Student: One arginine on this target stands out, since the starting nanobody meets it with a salt bridge, a backbone hydrogen bond and close packing all at once. The target is cell division protein ZapA from unclassified Acidobacteriota, or possibly one domain of it.

Target sequence: MSDEQGGAKVEIFGVVYPLKGSPDPGHLRRLGELVDERMRRAADLAPSADRSRLAILAALNLADELIRSRSERERDRVECAERVAQLTEKLADAV

Starting nanobody: QVQLVESGGGLVQAGASLRLSCAASGSIDSYILGSMGWYRQAPGKQRELVAAIELVLEDTNYADSVKGRFTISRDRAKNMVYLQMNSLKPEDTAVYYCNFQGESFGRTTESWGQGTQVTVSS

Computed backbone of the complex, before any changes:
Amino acid sequence: MSDEQGGAKVEIFGVVYPLKGSPDPGHLRRLGELVDERMRRAADLAPSADRSRLAILAALNLADELIRSRSERERDRVECAERVAQLTEKLADAV
Amino acid sequence: QVQLVESGGGLVQAGASLRLSCAASGSIDSYILGSMGWYRQAPGKQRELVAAIELVLEDTNYADSVKGRFTISRDRAKNMVYLQMNSLKPEDTAVYYCNFQGESFGRTTESWGQGTQVTVSS
């Protein structure tokens, strides 16, 4: 399998998936590793939960991080715009 | 930071019931991935899981030795977790500890209460 393009075999919580849909097999592997890790962490906290409930917990965990990361980037963008405006005003006053 | 305080322990005869309570304070609701539960430790033995509840979907799990006798439950509004212990046996004698485990951004947090003694006489 020397020239496999757009696919990767990835083990997620004990099941191997032949993933497609990306030209970067390394990216597919990183995605699967992240999901596997979060499902394993969920299983540590809910050891009696079935596989589908563990996948939901992993998805909620990842979605929470995504939403929080988006909020941080928006706050950073607003603060940067405010600082640029302050600098622009100071330069205009120096005339 | 999560702080836990147990109550409800005591001395009872075999076959009796007790209800343990655990009051949680701090930022427990900020964890999407988390659980609360009860562990116990008898003299000369290692601490063992008794019962736990996952905080979002509320899946529960129990040690085999307590299944059918113990029930874990949660009052989210009061930030309380309970352990209803029915049909108590002398081998249930231990210090019972409330536990919290949480994860956020790949970082884990664990908190323990001070413990409450449960003694079951035959």

What surrounds that arginine?

Tutor: That is target R53, in a mostly helical site. The nanobody's CDR2 covers it and the nearby loop from A46 to A49. CDR1 lies against target L45 and L60, while CDR3 reaches the charged R41, E65 and R68. Both chains are numbered sequentially, without an antibody scheme. Every structure and binding effect here is computed, and none is measured.

Student: The first round swaps S35A in CDR1 and E54Q in CDR2. What happens?

Tutor: Binder S35 rests against target L45, and E54 against target A46 and L57. Predicted affinity increases, so this becomes the parent sequence for further swaps. Both new residues keep the same partners, though binder L33 leaves L45. Shedding a hydroxyl and a charge may suit this nonpolar patch, but neither swap can be credited alone.

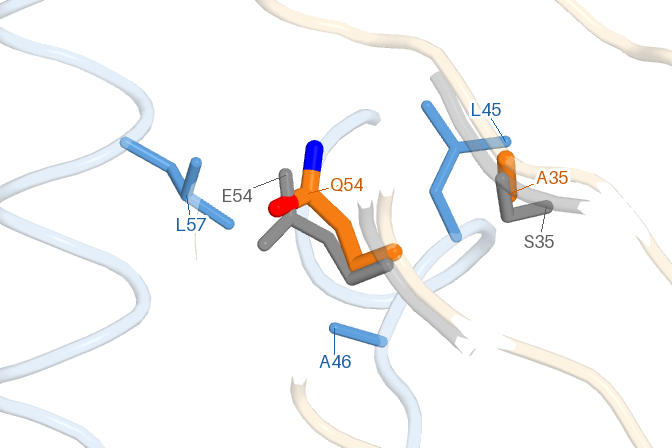
S35A and E54Q beside target L45, A46 and L57, with old side chains in gray, new ones in orange and target residues in blue. Each close-up shows one of several predicted models, with close polar atoms joined by dashes; some don't hold up in repeat predictions, and the text doesn't count them.

Student: What about S30N in CDR1, where the serine only grazes target D64?

Tutor: Predicted binding is about unchanged, and the serine stays. Asparagine brushes target D64 and R68, probably too lightly to matter.

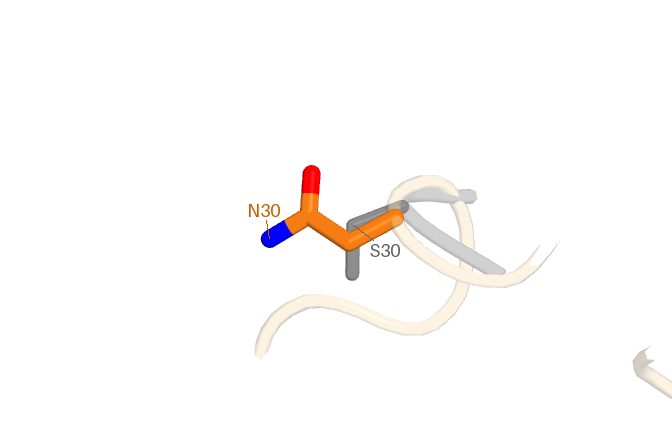
The S30N swap, with no target residue near enough to be drawn.

Student: How do G34I in CDR1 and F105T in CDR3 fare together?

Tutor: Binder G34 scarcely reaches target L45, while F105 lies against target E65 and R68 and makes a backbone hydrogen bond to E65. The variant scores far below the parent sequence. Threonine still touches E65 but loses that bond and R68, isoleucine adds little at L45, and binder N61 leaves target P47. Losing the ring or crowding position 34 could each be responsible.

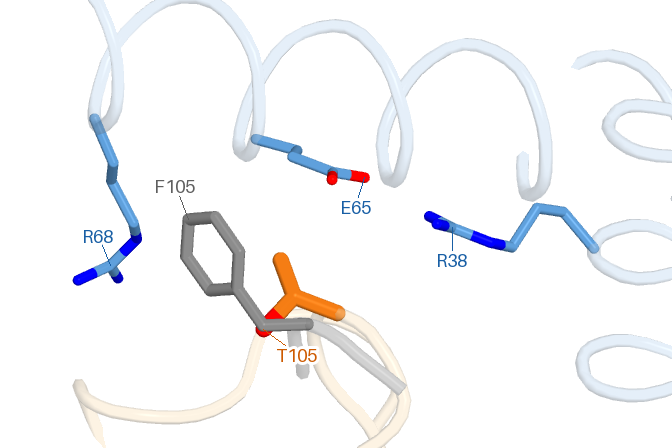
F105T with target R38, E65 and R68.

Student: What comes of combining S30N, I32V and S104R?

Tutor: In CDR1, S30 skims target D64, and I32 sits against target L60, N61 and D64. In CDR3, S104 hydrogen-bonds to target R68. Predicted affinity hardly moves, so none is kept. Asparagine still skims D64, valine trades D64 for target L57, and arginine forms a salt bridge with D64. Binder F105 also meets D64 but loses its backbone bond to E65, so gains and losses may cancel.

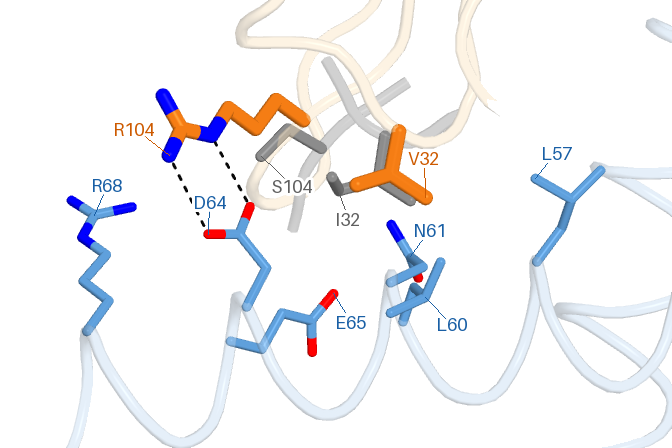
I32V and S104R among target L57, L60, N61, D64, E65 and R68.

Student: And L33N in CDR1, with E103Y and F105W in CDR3?

Tutor: Binder L33 touches target A42 and N61, E103 leans on target R41, and F105 covers target E65 and R68. Predicted binding is sharply reduced. No reliable pose emerges, so contacts cannot explain it. A polar replacement for leucine and two bulkier side chains are all possible causes.

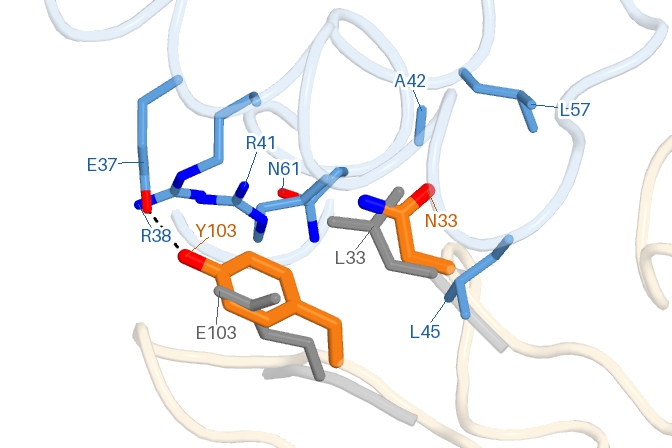
L33N and E103Y near target R41, A42, L45 and N61.

Student: Suppose the swaps are G34P and, in CDR3, Q101L?

Tutor: Both original residues have only glancing contact with target L45. This variant is expected to be a much weaker binder, and its placement on the target is uncertain. Proline may force a backbone shape that CDR1 cannot accommodate, although the leucine could also contribute.

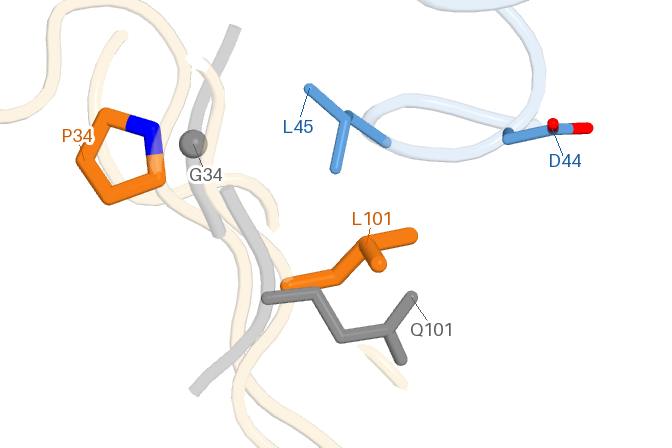
G34P and Q101L beside target D44 and L45.

Student: What does N61S do in the binder's CDR2?

Tutor: That asparagine rests on target P47 and hydrogen-bonds to S48. The swap leaves predicted binding essentially unchanged and is not carried forward. Serine preserves both contacts and adds a hydrogen bond to the S48 backbone. Either small polar residue seems adequate for this target loop.

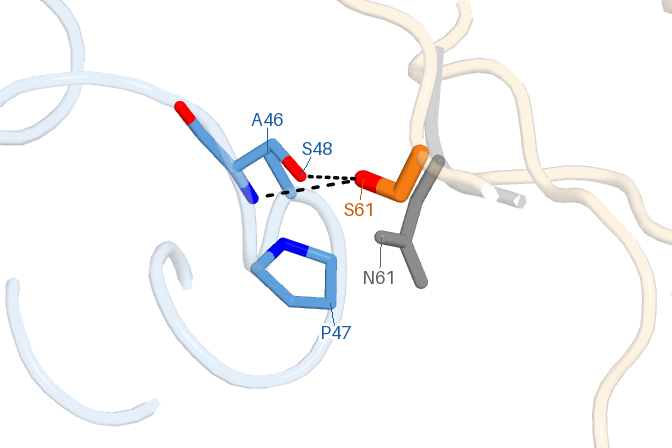
Binder N61S next to target A46, P47 and S48.

Student: Also in CDR2, D59 touches target A49 and forms the salt bridge with R53. What about D59I?

Tutor: It scores about level with the parent sequence, so aspartate stays. Isoleucine lies against target A46, A49 and R53, while the salt bridge and the backbone bond from binder L57 to R53 both disappear. Extra nonpolar contact may make up for them.

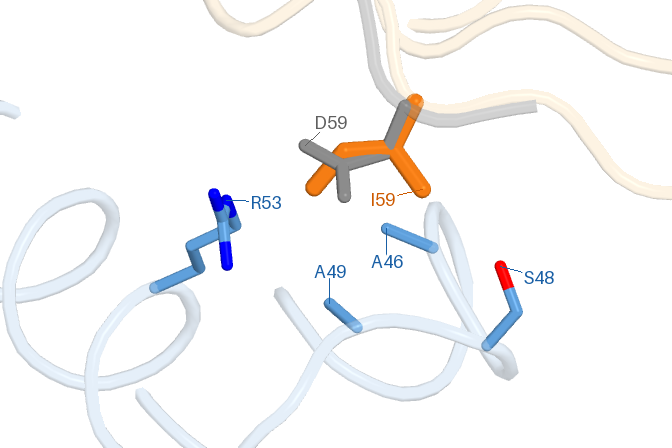
D59I with target A46, S48, A49 and R53.

Student: How does a round of I32V, G102A and S104R turn out?

Tutor: Binder I32 contacts target L60, N61 and D64, G102 in CDR3 has no steady partner, and S104 bonds to target R68. Predicted binding is improved, and all three enter the parent sequence. Valine keeps the same partners, and alanine still has none. Arginine pairs with target D64 and lies along R68 despite their like charges. Since I32V and S104R give no gain alongside S30N, alanine may help by steadying CDR3, but it is not tested alone.

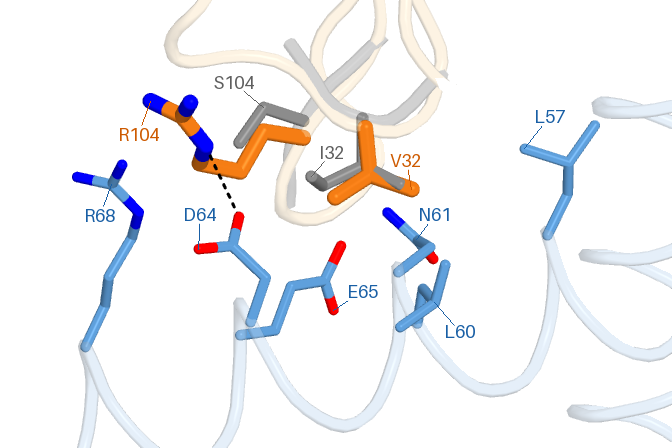
I32V and S104R facing target L60, N61, D64 and R68.

Student: What follows from S30G with D59Y?

Tutor: Binder S30 now makes a backbone hydrogen bond to target R68, and D59 still touches A49 and pairs with R53. Predicted affinity decreases. Glycine only skims D64 and R68, and tyrosine keeps the packing but replaces the salt bridge with a hydrogen bond. Binder L57 loses its bond to R53, and V32 shifts from target D64 to target L57. The lost polar links may add up, though the blame cannot be divided.

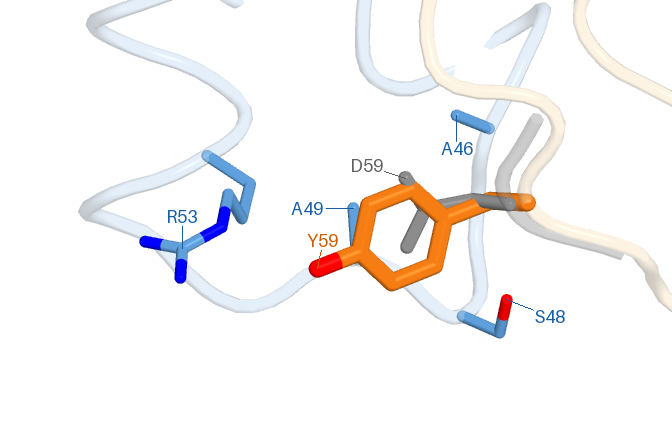
D59Y beside target A46, S48, A49 and R53.

Student: And L57F in CDR2, together with E103S and F105V?

Tutor: Binder L57 nestles against target R53 and the target's own L57, with a backbone bond to R53. Binder E103 touches target R41 near the like-charged E37, and F105 holds target E65 and R68. Predicted affinity decreases steeply, leaving no trustworthy pose to inspect. Removing the phenylalanine at 105 is again a suspect, but either companion swap could matter.

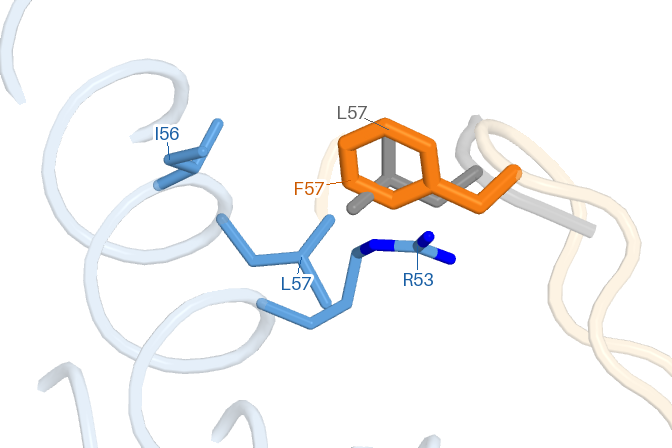
Binder L57F against target R53, I56 and L57.

Student: What if Q54E restores the glutamate, alongside Q101K?

Tutor: Binder Q54 sits on target A46 and L57, and Q101 just reaches L45. Predicted binding stays much the same, and both glutamines remain. Glutamate keeps the same partners, while lysine settles more fully against L45, presumably through its carbon chain. Unless the swaps offset each other, charge at position 54 matters little.

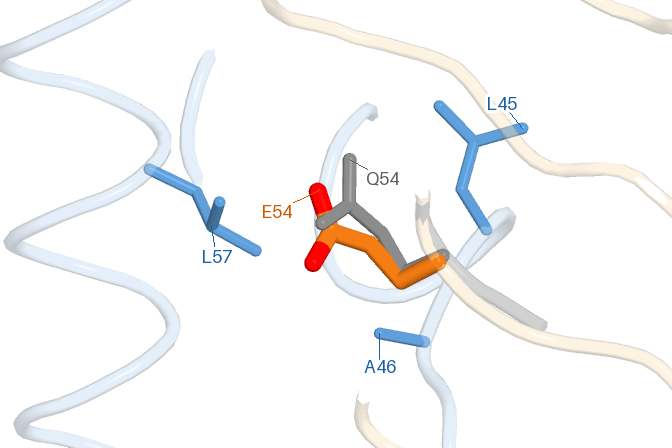
Q54E near target L45, A46 and L57.

Student: What about G34S alone, where glycine grazes target L45?

Tutor: This one scores above the parent sequence and replaces it. Serine also only grazes L45, so the contacts do not explain the gain. A small side chain might steady CDR1 where isoleucine or proline would distort it, although those two come with other swaps.

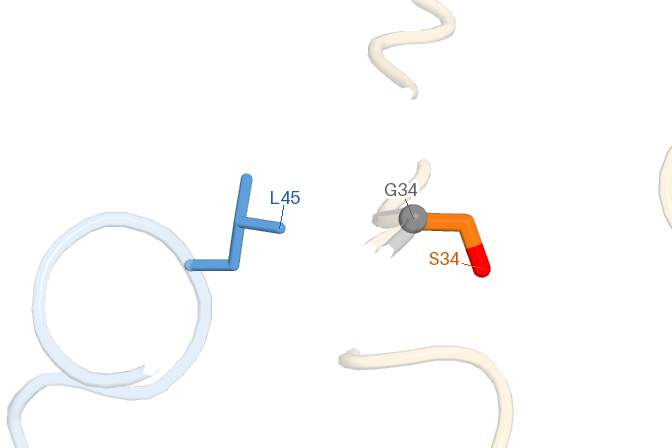
G34S beside target L45.

Student: Binder R104 pairs with target D64 and lies along R68. What does R104Y do?

Tutor: Predicted binding is reduced. Tyrosine contacts target E65 and R68 and hydrogen-bonds to R68, but the salt bridge is gone, and binder F105 loses touch with R68. The new contacts apparently do not repay those losses.

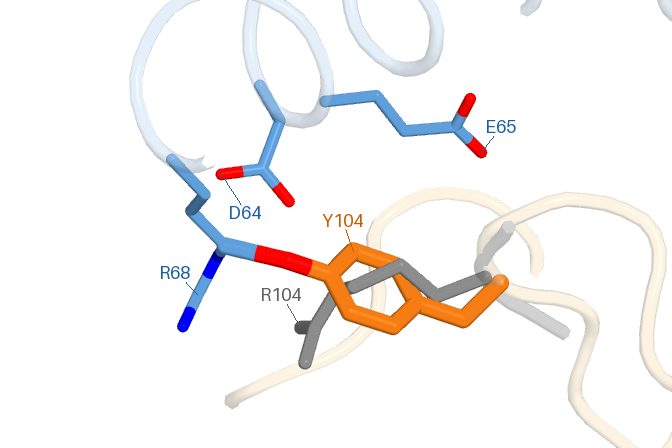
R104Y with target D64, E65 and R68.

Student: How about Q54M and F105H?

Tutor: Binder Q54 touches target A46 and L57, while F105 has its backbone bond to E65 and rests on E65 and R68. The pair scores far below the parent sequence, with no dependable pose. Histidine is smaller and more polar than phenylalanine and may cover those long side chains poorly, but methionine cannot be ruled out.

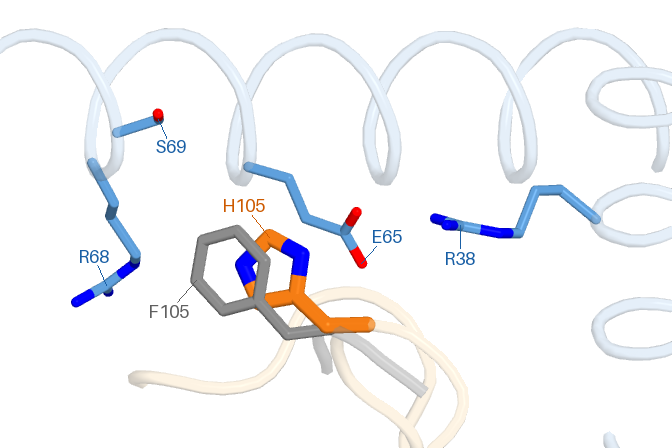
F105H laid onto the earlier design's pose, near target R38, E65, R68 and S69.

Student: What happens with S30D, L57E and Q101Y?

Tutor: Binder S30 brushes target D64 and R68, binder L57 holds target R53 and L57, and Q101 now rests on L45. A much weaker binder is expected, and its contacts cannot be assigned with confidence. Plausibly, aspartate is unwelcome near D64, glutamate suits the target leucine poorly, or tyrosine crowds L45.

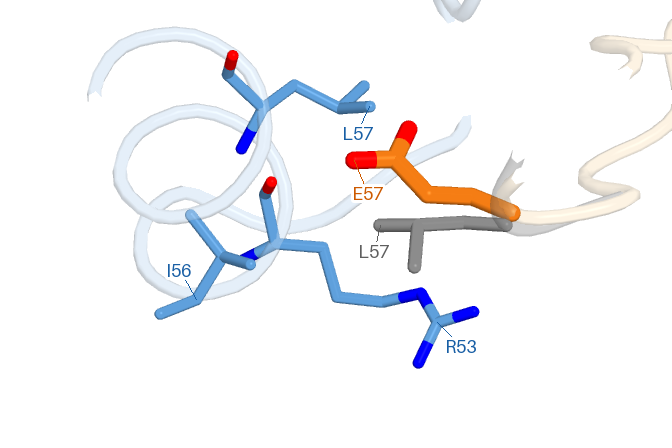
Binder L57E laid onto the earlier design's pose, beside target R53, I56 and L57.

Student: And R104S, returning to the starting residue?

Tutor: The arginine has its salt bridge to target D64 and its contact with R68. With serine, predicted affinity decreases. The short side chain merely brushes target E65. This single swap shows that arginine contributes in the current parent sequence, probably through its reach and positive charge.

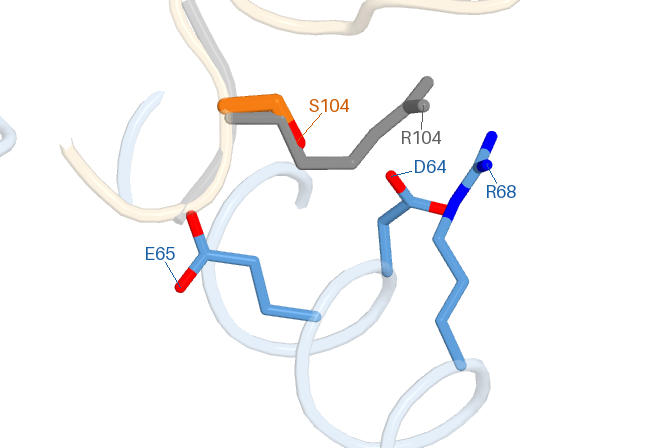
R104S near target D64, E65 and R68.

Student: What does a round of V32P, Q54E and R104F give?

Tutor: Binder V32 spans target L57, L60, N61 and D64, Q54 meets target A46 and L57, and R104 engages D64 and R68. Predicted binding is greatly reduced. Proline retains only L60 and D64, glutamate keeps its partners, and phenylalanine touches only R68. Elsewhere, binder L33 gains target L45, binder N61 bonds to S48, and E103 makes a backbone bond to target N61. These seem insufficient to offset the lost salt bridge and the thinner packing at position 32.

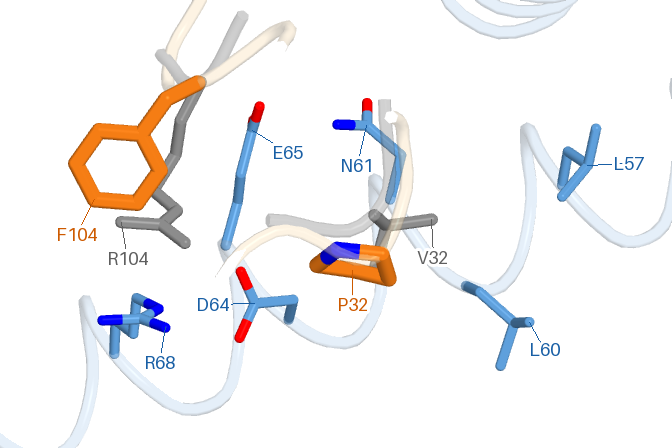
V32P and R104F among target L57, L60, N61, D64, E65 and R68.

Student: What about R104F by itself?

Tutor: Again the arginine starts against target D64 and R68. The variant is expected to be a weaker binder, though the drop is smaller than with the triple swap. The ring lies on D64, E65 and R68 without a salt bridge. Binder F105 loses R68, while L33 gains target L57 and binder N61 bonds to S48. The missing charge pair is the likely cost, as with tyrosine and serine.

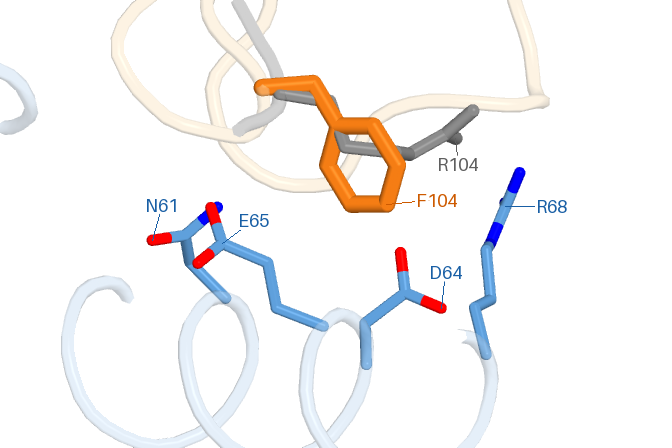
R104F beside target N61, D64, E65 and R68.

Student: Which design comes out best overall?

Tutor: The parent sequence carrying I32V, G34S, S35A, E54Q, G102A and S104R. It scores far above the starting nanobody, and its predicted interface is moderately confident.

Final sequence: QVQLVESGGGLVQAGASLRLSCAASGSIDSYVLSAMGWYRQAPGKQRELVAAIQLVLEDTNYADSVKGRFTISRDRAKNMVYLQMNSLKPEDTAVYYCNFQAERFGRTTESWGQGTQVTVSS

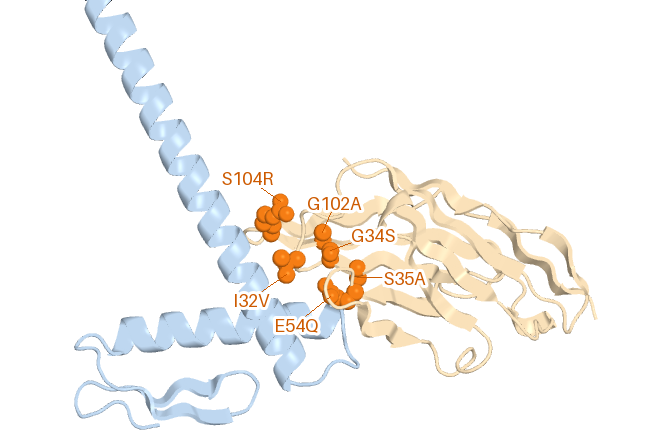
The whole final complex, with the target in pale blue, the binder in pale orange and side chains that differ from the start as orange spheres.

Student: So what does this target want from a binder?

Tutor: In CDR3, the predictions favor arginine at 104 to pair with target D64, ahead of serine or either aromatic tried. They also favor keeping F105 against target E65 and R68. Every variant replacing it scores far lower, though always with other swaps present. Binder E103 pairs with target R41 in the final model.

Across the nonpolar patch of target A42, L45, L57 and L60, the favored design places aliphatic side chains at binder positions 32, 33, 35, 56 and 57. Serine is preferred to glycine at 34, despite little contact. Binder D59 pairs with target R53, although isoleucine does about as well there, and either asparagine or serine at binder 61 suits target P47 and S48.

The predictions disfavor combinations that put proline at binder 32 or 34, bulk at 34, a polar residue at 33, or a charged or aromatic one at 57. Those warnings rest on grouped swaps, so the firmest predicted preferences are serine at 34 and arginine at 104.